Mutating a minibinder against an Imm30 family immunity protein

The target was an Imm30 family immunity protein from Pseudomonadota, with this sequence: MSEEALQEALKELERKIDGGEVQEIDRVISKITLFGSASSIKPLLCLLRDDALYDEGMYSLIHAAESFDDRTYTCELLDALPTMCHTSPAWASIVIMRVLNSDSARGQLTLQARNANQDAKKSLAWLLEQINNESPAFLSKTVAPLIAAKG

The starting design was a minibinder of 91 residues: SDFKNKQKRAMALLFFYQESLDNGETPTDSLIDAIFSVTEKVAKLAKEHGEDLEEVLKEAAYELAELEGKSPELVEKALEKAEEFIEELEA

Folding the sequences together gives this model.
């Protein structure tokens, strides 16, 4: 699959993602993930919408992004966070909580955050703080990535 | 009082643990500031939610040890250093 074909699939996904046609959304996502490029991760995450009518489409985007290895996924996730905090903060929180609930991904998030750019670090810290404000469930798990983001 | 002492122990634990990860070197000013800022915010939230701050930060230290491929004994030594540090401050 060429880069042009990837961009066409992403445009098709953008047109369909707000609809209730989950099987069609999953078909387009399957084309994108079979392409297998890490460059797909950020566009998939940036299609998340807090005003989406159907959570299933949003979870399909998340599952597709998460299908990459944790090092690649968390590196690209950090790059996407400033956009996600602006466009889909509630879904961004869910994505980060899913990372925190995975020992491997949580560890990679911490390691990648140490070397992330300042916008990514600020976005991560903001999301982790919002997660902690809502519930004590992640207090322990947020400490290391918070220190990495602020250091 | 009792909360402030728990907060001091928790900050010392993280400080000595990070120092141990840096091969005994003192953490940078930026890392020290991050540790204090995170510990202060986590302490406030732990108090508001009724969580034990020392247990929250000890659990985090053990998770950091596992992430870095370090023995949990490193956390125990950091805790001992933190206790000695607090005892010297109170003397």
């Amino acid at each position: 699959m060429s880069e042009e074909a990837l961009q066409e699939a992403l445009k098709e996904l953008e047109r369909k993602i707000d609809g209730g046609e989950v099987q069609e959304i999953d078909r387009v996502i399957s084309k994108i993930t079979l392409f297998g490029s890490a460059s797909s991760i950020k566009p998939l995450l940036c299609l998340l919408r807090d005003d989406a009518l159907y959570d299933e489409g949003m979870y399909s985007l998340i599952h597709a992004a998460e299908s990459f290895d944790d090092r690649t996924y968390t590196c690209e996730l950090l790059d996407a966070l400033p956009t996600m905090c602006h466009t889909s903060p509630a879904w961004a929180s869910i994505v980060i909580m899913r990372v925190l609930n995975s020992d491997s991904a949580r560890g990679q998030l911490t390691l990648q955050a140490r070397n992330a750019n300042q916008d990514a670090k600020k976005s991560l810290a903001w999301l982790l703080e919002q997660i902690n404000n809502e519930s004590p469930a992640f207090l322990s798990k947020t400490v290391a990535p918070l220190i990495a983001a602020k250091g | 009082s009792d909360f402030k002492n728990k907060q001091k122990r928790a900050m010392a634990l993280l400080f000595f643990y990070q120092e141990s990860l840096d091969n005994g070197e003192t953490p940078t000013d930026s890392l020290i500031d991050a540790i204090f800022s995170v510990t202060e915010k986590v302490a406030k939230l732990a108090k508001e939610h009724g969580e034990d701050l020392e247990e929250v930060l000890k659990e985090a230290a053990y998770e950091l040890a596992e992430l870095e491929g370090k023995s949990p004994e490193l956390v125990e030594k950091a805790l001992e250093k933190a206790e000695e540090f607090i005892e010297e401050l109170e003397a």

The site lay on the target's mostly helical C-terminal region. It offered a nonpolar strip, including Pro136, Leu139, Val143, Leu146 and Ile147, bordered by polar and charged residues such as Arg114, Glu129, Asn132 and Lys150. The binder laid its second and third helices across this surface.

All structures and effects here were computed: each variant was judged by how a structure prediction rated its interface, and nothing was measured in an experiment. Each was made from, and compared with, the best design so far, which I will call the incumbent.

The first variant changed the binder's lysine 41 to asparagine and glutamate 68 to methionine, and it ranked far lower. Lys41 had formed a salt bridge with the target's Glu129, and Glu68 another with the target's Arg114. Neutral replacements could preserve neither pairing, which may explain the drop. The variant could not be placed reliably on the target, however, so there were no new contacts to inspect.

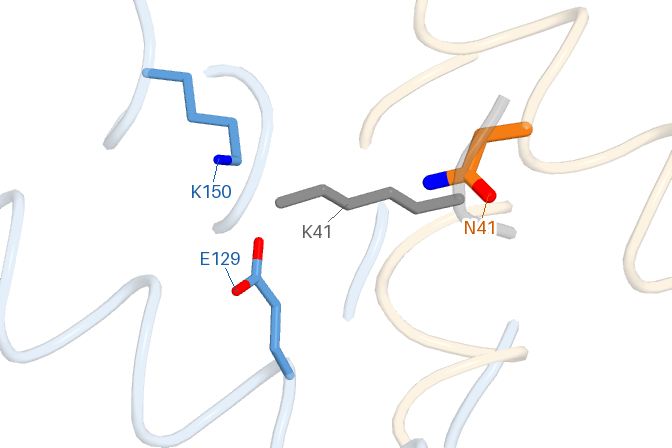
Lysine 41 to asparagine, overlaid on the earlier pose, with the old side chain gray, the new one orange, and the target's Glu129 and Lys150 blue. Throughout, dashed lines are the polar contacts of just the one model drawn; the description keeps to bonds found in a majority of the models.

Changing valine 56 to isoleucine and glutamate 68 to isoleucine also gave much weaker predicted binding. Ile56 rested against the target's Leu139 and Ser140, as valine had, but Ile68 gave up the salt bridge and found no lasting partner. The binder's Glu51 also lost contact with the target's Pro136. Either the missing charge or the added bulk at position 56 could have been responsible.

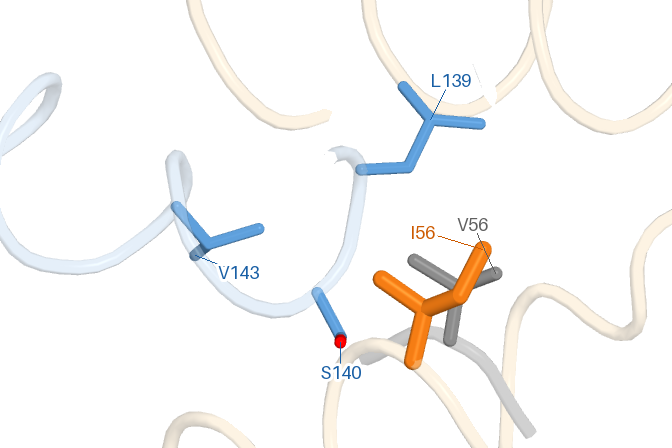
Valine 56 to isoleucine, beside the target's Leu139, Ser140 and Val143.

Next came valine 56 to leucine with glutamate 59 to lysine, a pair that ranked far below the incumbent. Leu56 kept valine's partners, while Lys59, a turn along the third helix, only grazed the target's Ser140, to which glutamate had made a hydrogen bond. Farther along, the binder's Leu67 traded the target's Thr110 and Leu111 for Asp103, suggesting that the helix sat a little differently.

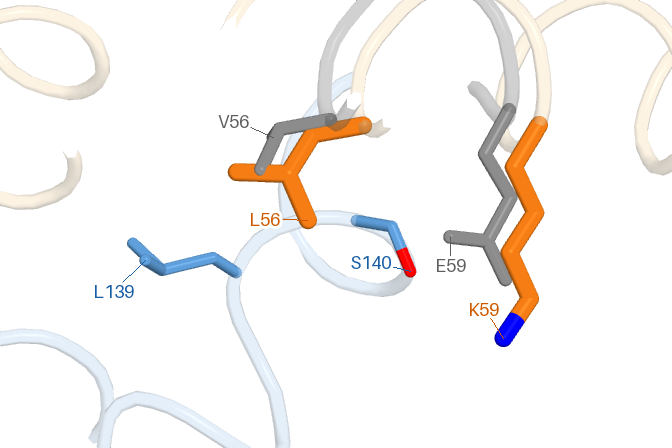
Valine 56 to leucine and glutamate 59 to lysine, with the target's Leu139 and Ser140.

With leucine 45 to methionine and leucine 64 to isoleucine, the binder was predicted to bind more tightly. In the second helix, Leu45 had touched the target's Asn132 and Leu139, whereas Met45 lay against Asn132 and Asn133. Methionine is longer and unbranched, and may have fitted this polar rim more easily. Ile64 kept leucine's contact with the target's Ala144. Neither mutation was tested alone, and both were carried forward in the new incumbent.

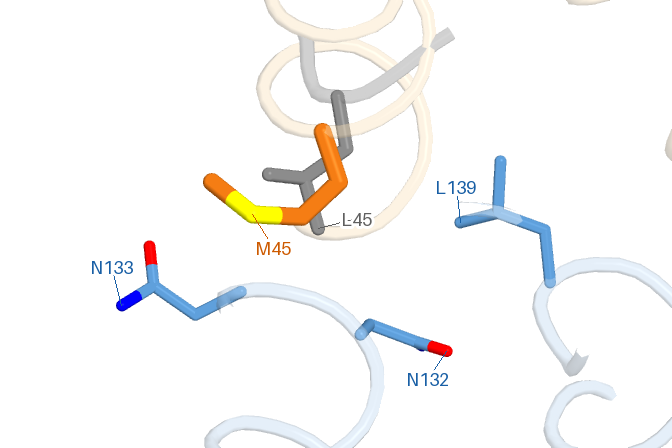
Leucine 45 to methionine, among the target's Asn132, Asn133 and Leu139.

On that background, leucine 57 to arginine with leucine 67 to phenylalanine ranked much lower. Leu57 had brushed the target's Val143, and arginine made no stable contact. Position 67 moved from the target's Gly107 to Thr110, Arg114, Ala144 and Ala148, while the binder's Met45 lost the target's Asn133. The aromatic ring may have gained its contacts at the expense of the overall fit, although a charge near the nonpolar strip could also have hurt.

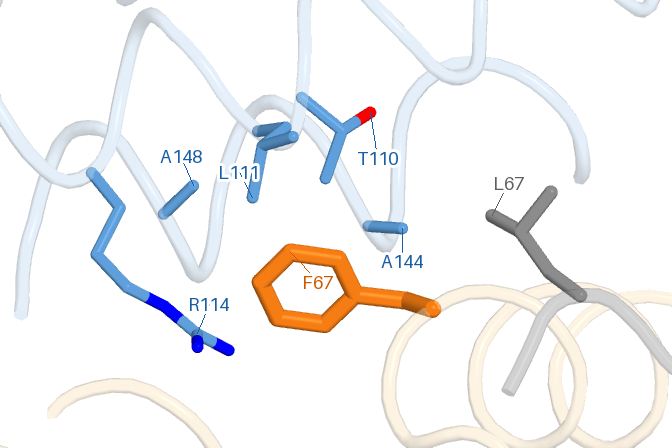
Leucine 67 to phenylalanine, with the old binder overlaid on the new pose near the target's Thr110, Arg114, Ala144 and Ala148.

Glutamate 59 to lysine, now on its own, left the ranking essentially unchanged. The hydrogen bond to the target's Ser140 gave way to simple packing against the same residue, so neither that bond nor the negative charge seemed essential. This cast suspicion on Leu56 in the earlier pair, though the backgrounds differed. The incumbent kept Glu59.

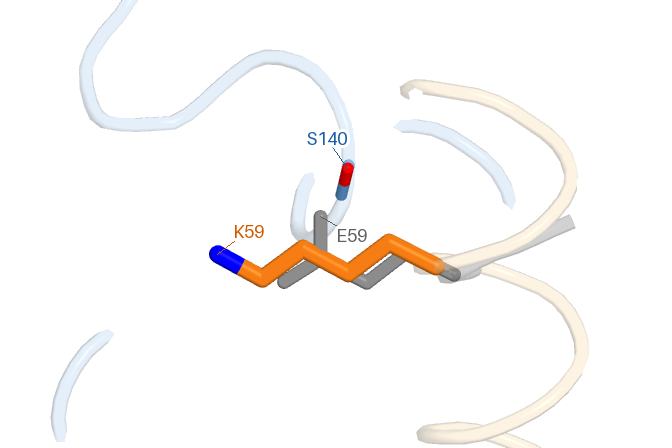
Glutamate 59 to lysine, next to the target's Ser140.

A variant combining alanine 34 to glycine with glutamate 51 to glutamine was predicted to bind far more weakly. Without its methyl group, position 34 scarcely reached the target's Lys150, and glycine also tends to destabilize helices. In the loop between the binding helices, Glu51 had lain against the target's Pro136 and Leu139. Gln51 stayed on Pro136 and hydrogen bonded to its backbone, but let go of Leu139. The new bond apparently could not offset the pair's other effects.

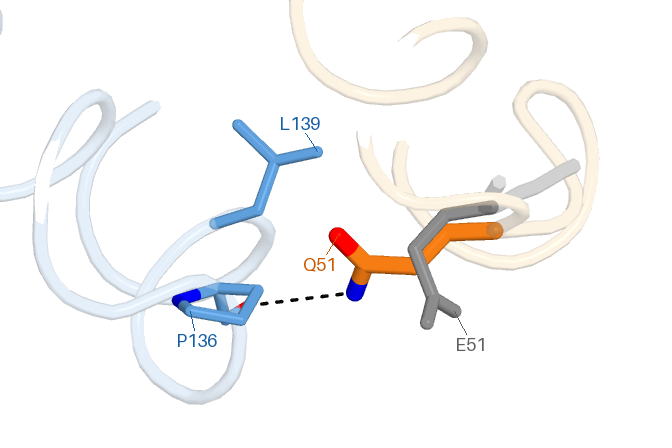
Glutamate 51 to glutamine, with the target's Pro136 and Leu139.

Alanine 60 to isoleucine sent the design far down the ranking. Ala60 had sat against the target's Ser140 and Val143, and with isoleucine there the prediction found no dependable arrangement of the complex. The likely reason was space: where helices approach closely enough for a methyl group to make contact, a large branched side chain can hold them apart.

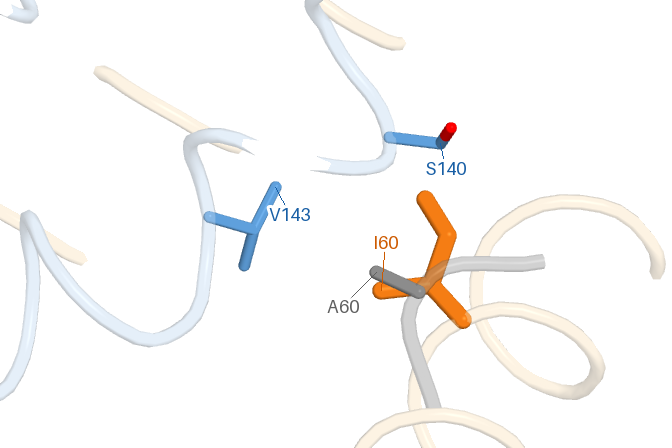
Alanine 60 to isoleucine, facing the target's Ser140 and Val143.

Lysine 41 to glutamate, together with glutamate 68 to glutamine, ranked lower. Position 41 still touched the target's Glu129, but now set one negative charge beside another. Gln68 lost the salt bridge to the target's Arg114 and made no persistent contact in its place. Both changes looked electrostatically unfavorable, and their effects could not be separated.

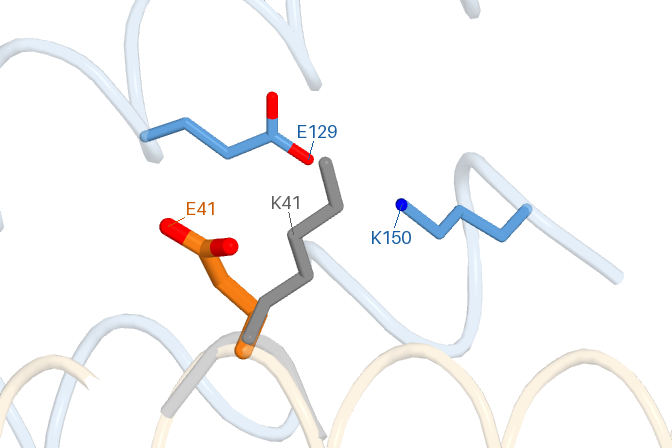
Lysine 41 to glutamate, near the target's Glu129 and Lys150.

Predicted binding weakened sharply with leucine 14 to glutamate. Neither side chain at this position in the first helix had a regular partner on the target, so direct contacts did not explain the result. Elsewhere, the binder's Phe16 reached the target's Val143, and its Met45 lost the target's Asn133. Perhaps the new charge disturbed the binder's own helical packing.

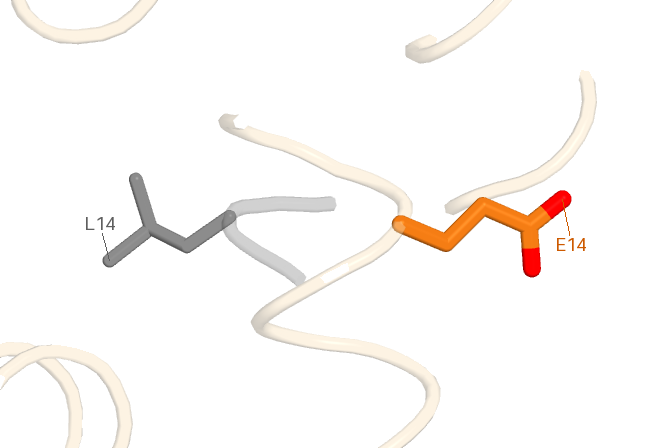
Leucine 14 to glutamate, with the old binder overlaid on the new pose and no target residue near enough to draw.

Glutamate 68 to tryptophan ranked far lower as well. The large ring settled against the target's Thr110, and the salt bridge to Arg114 disappeared. This variant isolated position 68, and it agreed with the paired changes to methionine, isoleucine and glutamine. Loss of the negative charge was their common feature, although tryptophan's bulk may have added a cost of its own.

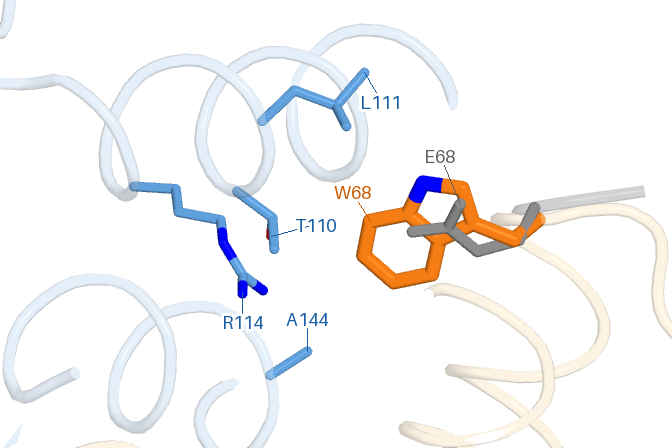
Glutamate 68 to tryptophan, with the target's Thr110, Leu111, Arg114 and Ala144.

The variant carrying histidine 49 to glutamine was predicted to bind more weakly. At the end of the second helix, His49 had hydrogen bonded to the backbone of the target's Asn132 and leaned on Ser135 and Pro136. Glutamine preserved the bond and the proline contact but lost Ser135, and the binder's Met45 slipped from the target's Asn133 to Leu139. The flat ring thus seemed to supply a useful shape as well as a hydrogen bond.

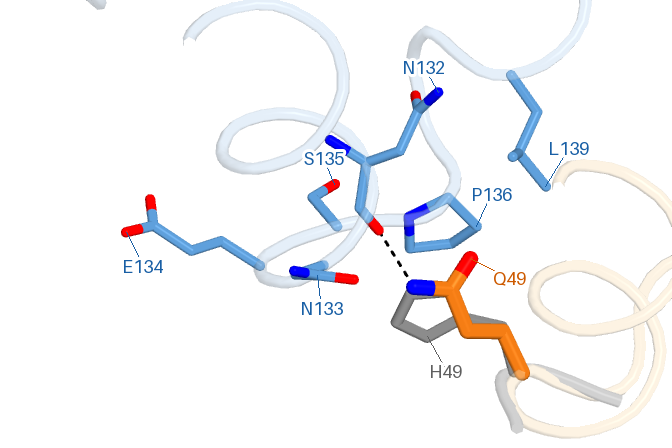
Histidine 49 to glutamine, beside the target's Asn132 through Pro136 and Leu139.

Lysine 41 to arginine with glutamate 51 to aspartate ranked far lower, even though both charges were conserved. Arg41 only skimmed the target's Glu129, against which lysine had rested, and the shorter Asp51 hardly reached the target's Pro136 and Leu139. Length and shape evidently mattered at one or both positions.

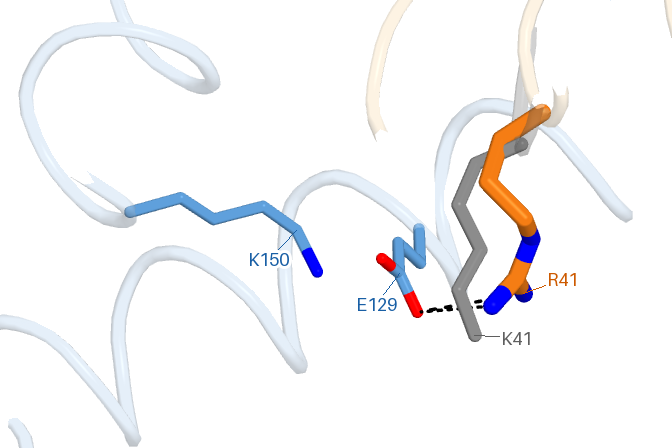
Lysine 41 to arginine, near the target's Glu129 and Lys150.

Isoleucine 64 to aspartate ranked higher and became the incumbent. Isoleucine had sat against the target's Ala144, which aspartate only brushed. Meanwhile the binder's Val38 regained a contact with the target's Lys150, and its Leu67 moved from the target's Gly107 to Asp103. A smaller, charged side chain may have let the helices settle differently, but the contacts at position 64 itself offered no clear explanation.

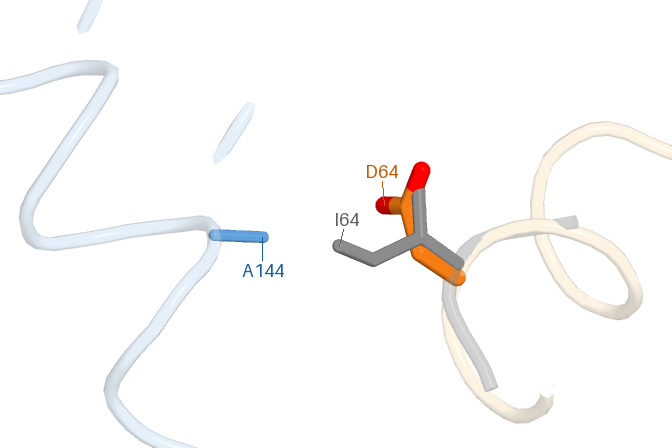
Isoleucine 64 to aspartate, opposite the target's Ala144.

With Met45 and Asp64 in place, histidine 49 to serine gave much weaker predicted binding. In this incumbent, His49 had hydrogen bonded to the backbone of the target's Asn132 and Asn133 while covering Ser135 and Pro136. Serine retained only the proline contact and was probably too short to reach that backbone. As with glutamine, the neighboring Met45 lost the target's Asn133, hinting that these two binder positions worked together.

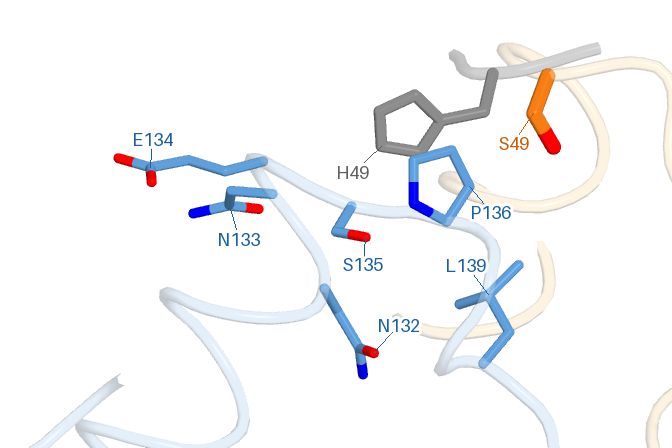
Histidine 49 to serine, beside the target's Asn132 through Pro136 and Leu139.

Valine 38 to isoleucine ranked far below the incumbent. Val38 had nestled among the target's Val143, Leu146, Ile147 and Lys150. Isoleucine kept the others but lost Val143, and the binder's Lys41 came away from the target's Lys150. The hollow appeared to fit valine so closely that even one extra carbon disturbed the packing.

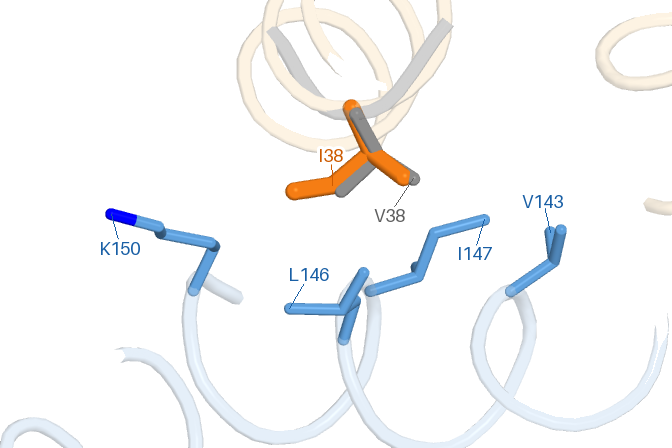
Valine 38 to isoleucine, among the target's Val143, Leu146, Ile147 and Lys150.

The best design overall differed from the start by leucine 45 to methionine and leucine 64 to aspartate. It ranked higher than the starting design, and its interface was predicted with confidence. This was its sequence: SDFKNKQKRAMALLFFYQESLDNGETPTDSLIDAIFSVTEKVAKMAKEHGEDLEEVLKEAAYEDAELEGKSPELVEKALEKAEEFIEELEA

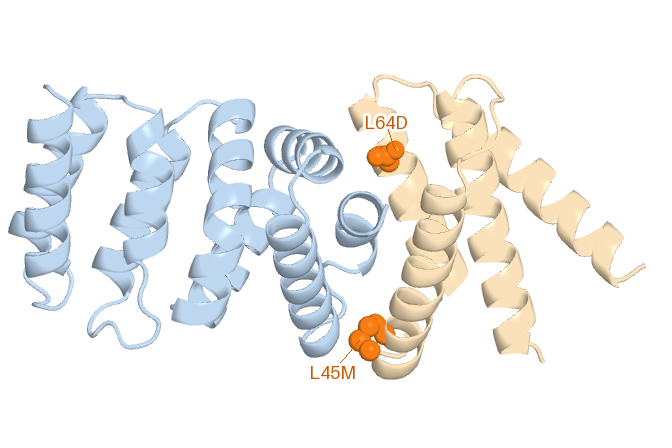
The final complex, with the target pale blue, the binder pale orange, and the binder's Met45 and Asp64 as orange spheres.

So what did this target want from a binder? Along its nonpolar strip, the predictions favored compact hydrophobic side chains, especially the binder's Val38 and Ala60, and probably Val56, with Ala34, Ile35 and Leu57 completing the surface. Against the target's stretch from Asn132 to Pro136, they favored histidine at position 49, which combined backbone hydrogen bonding with ring packing. The binder's Met45 and Glu51 flanked it, though the evidence for each came from paired mutations.

Among the binder's charged positions, the predictions preferred aspartate to isoleucine at 64 and accepted either glutamate or lysine at 59. They supported keeping Lys41 opposite the target's Glu129, again on paired evidence. They also favored keeping Glu68, although its salt bridge with the target's Arg114 was not among the final design's steady contacts. What they argued against was adding bulk at 38 or 60, replacing the ring at 49 with glutamine or serine, and putting a negative charge at 14, even though that position lay away from the interface.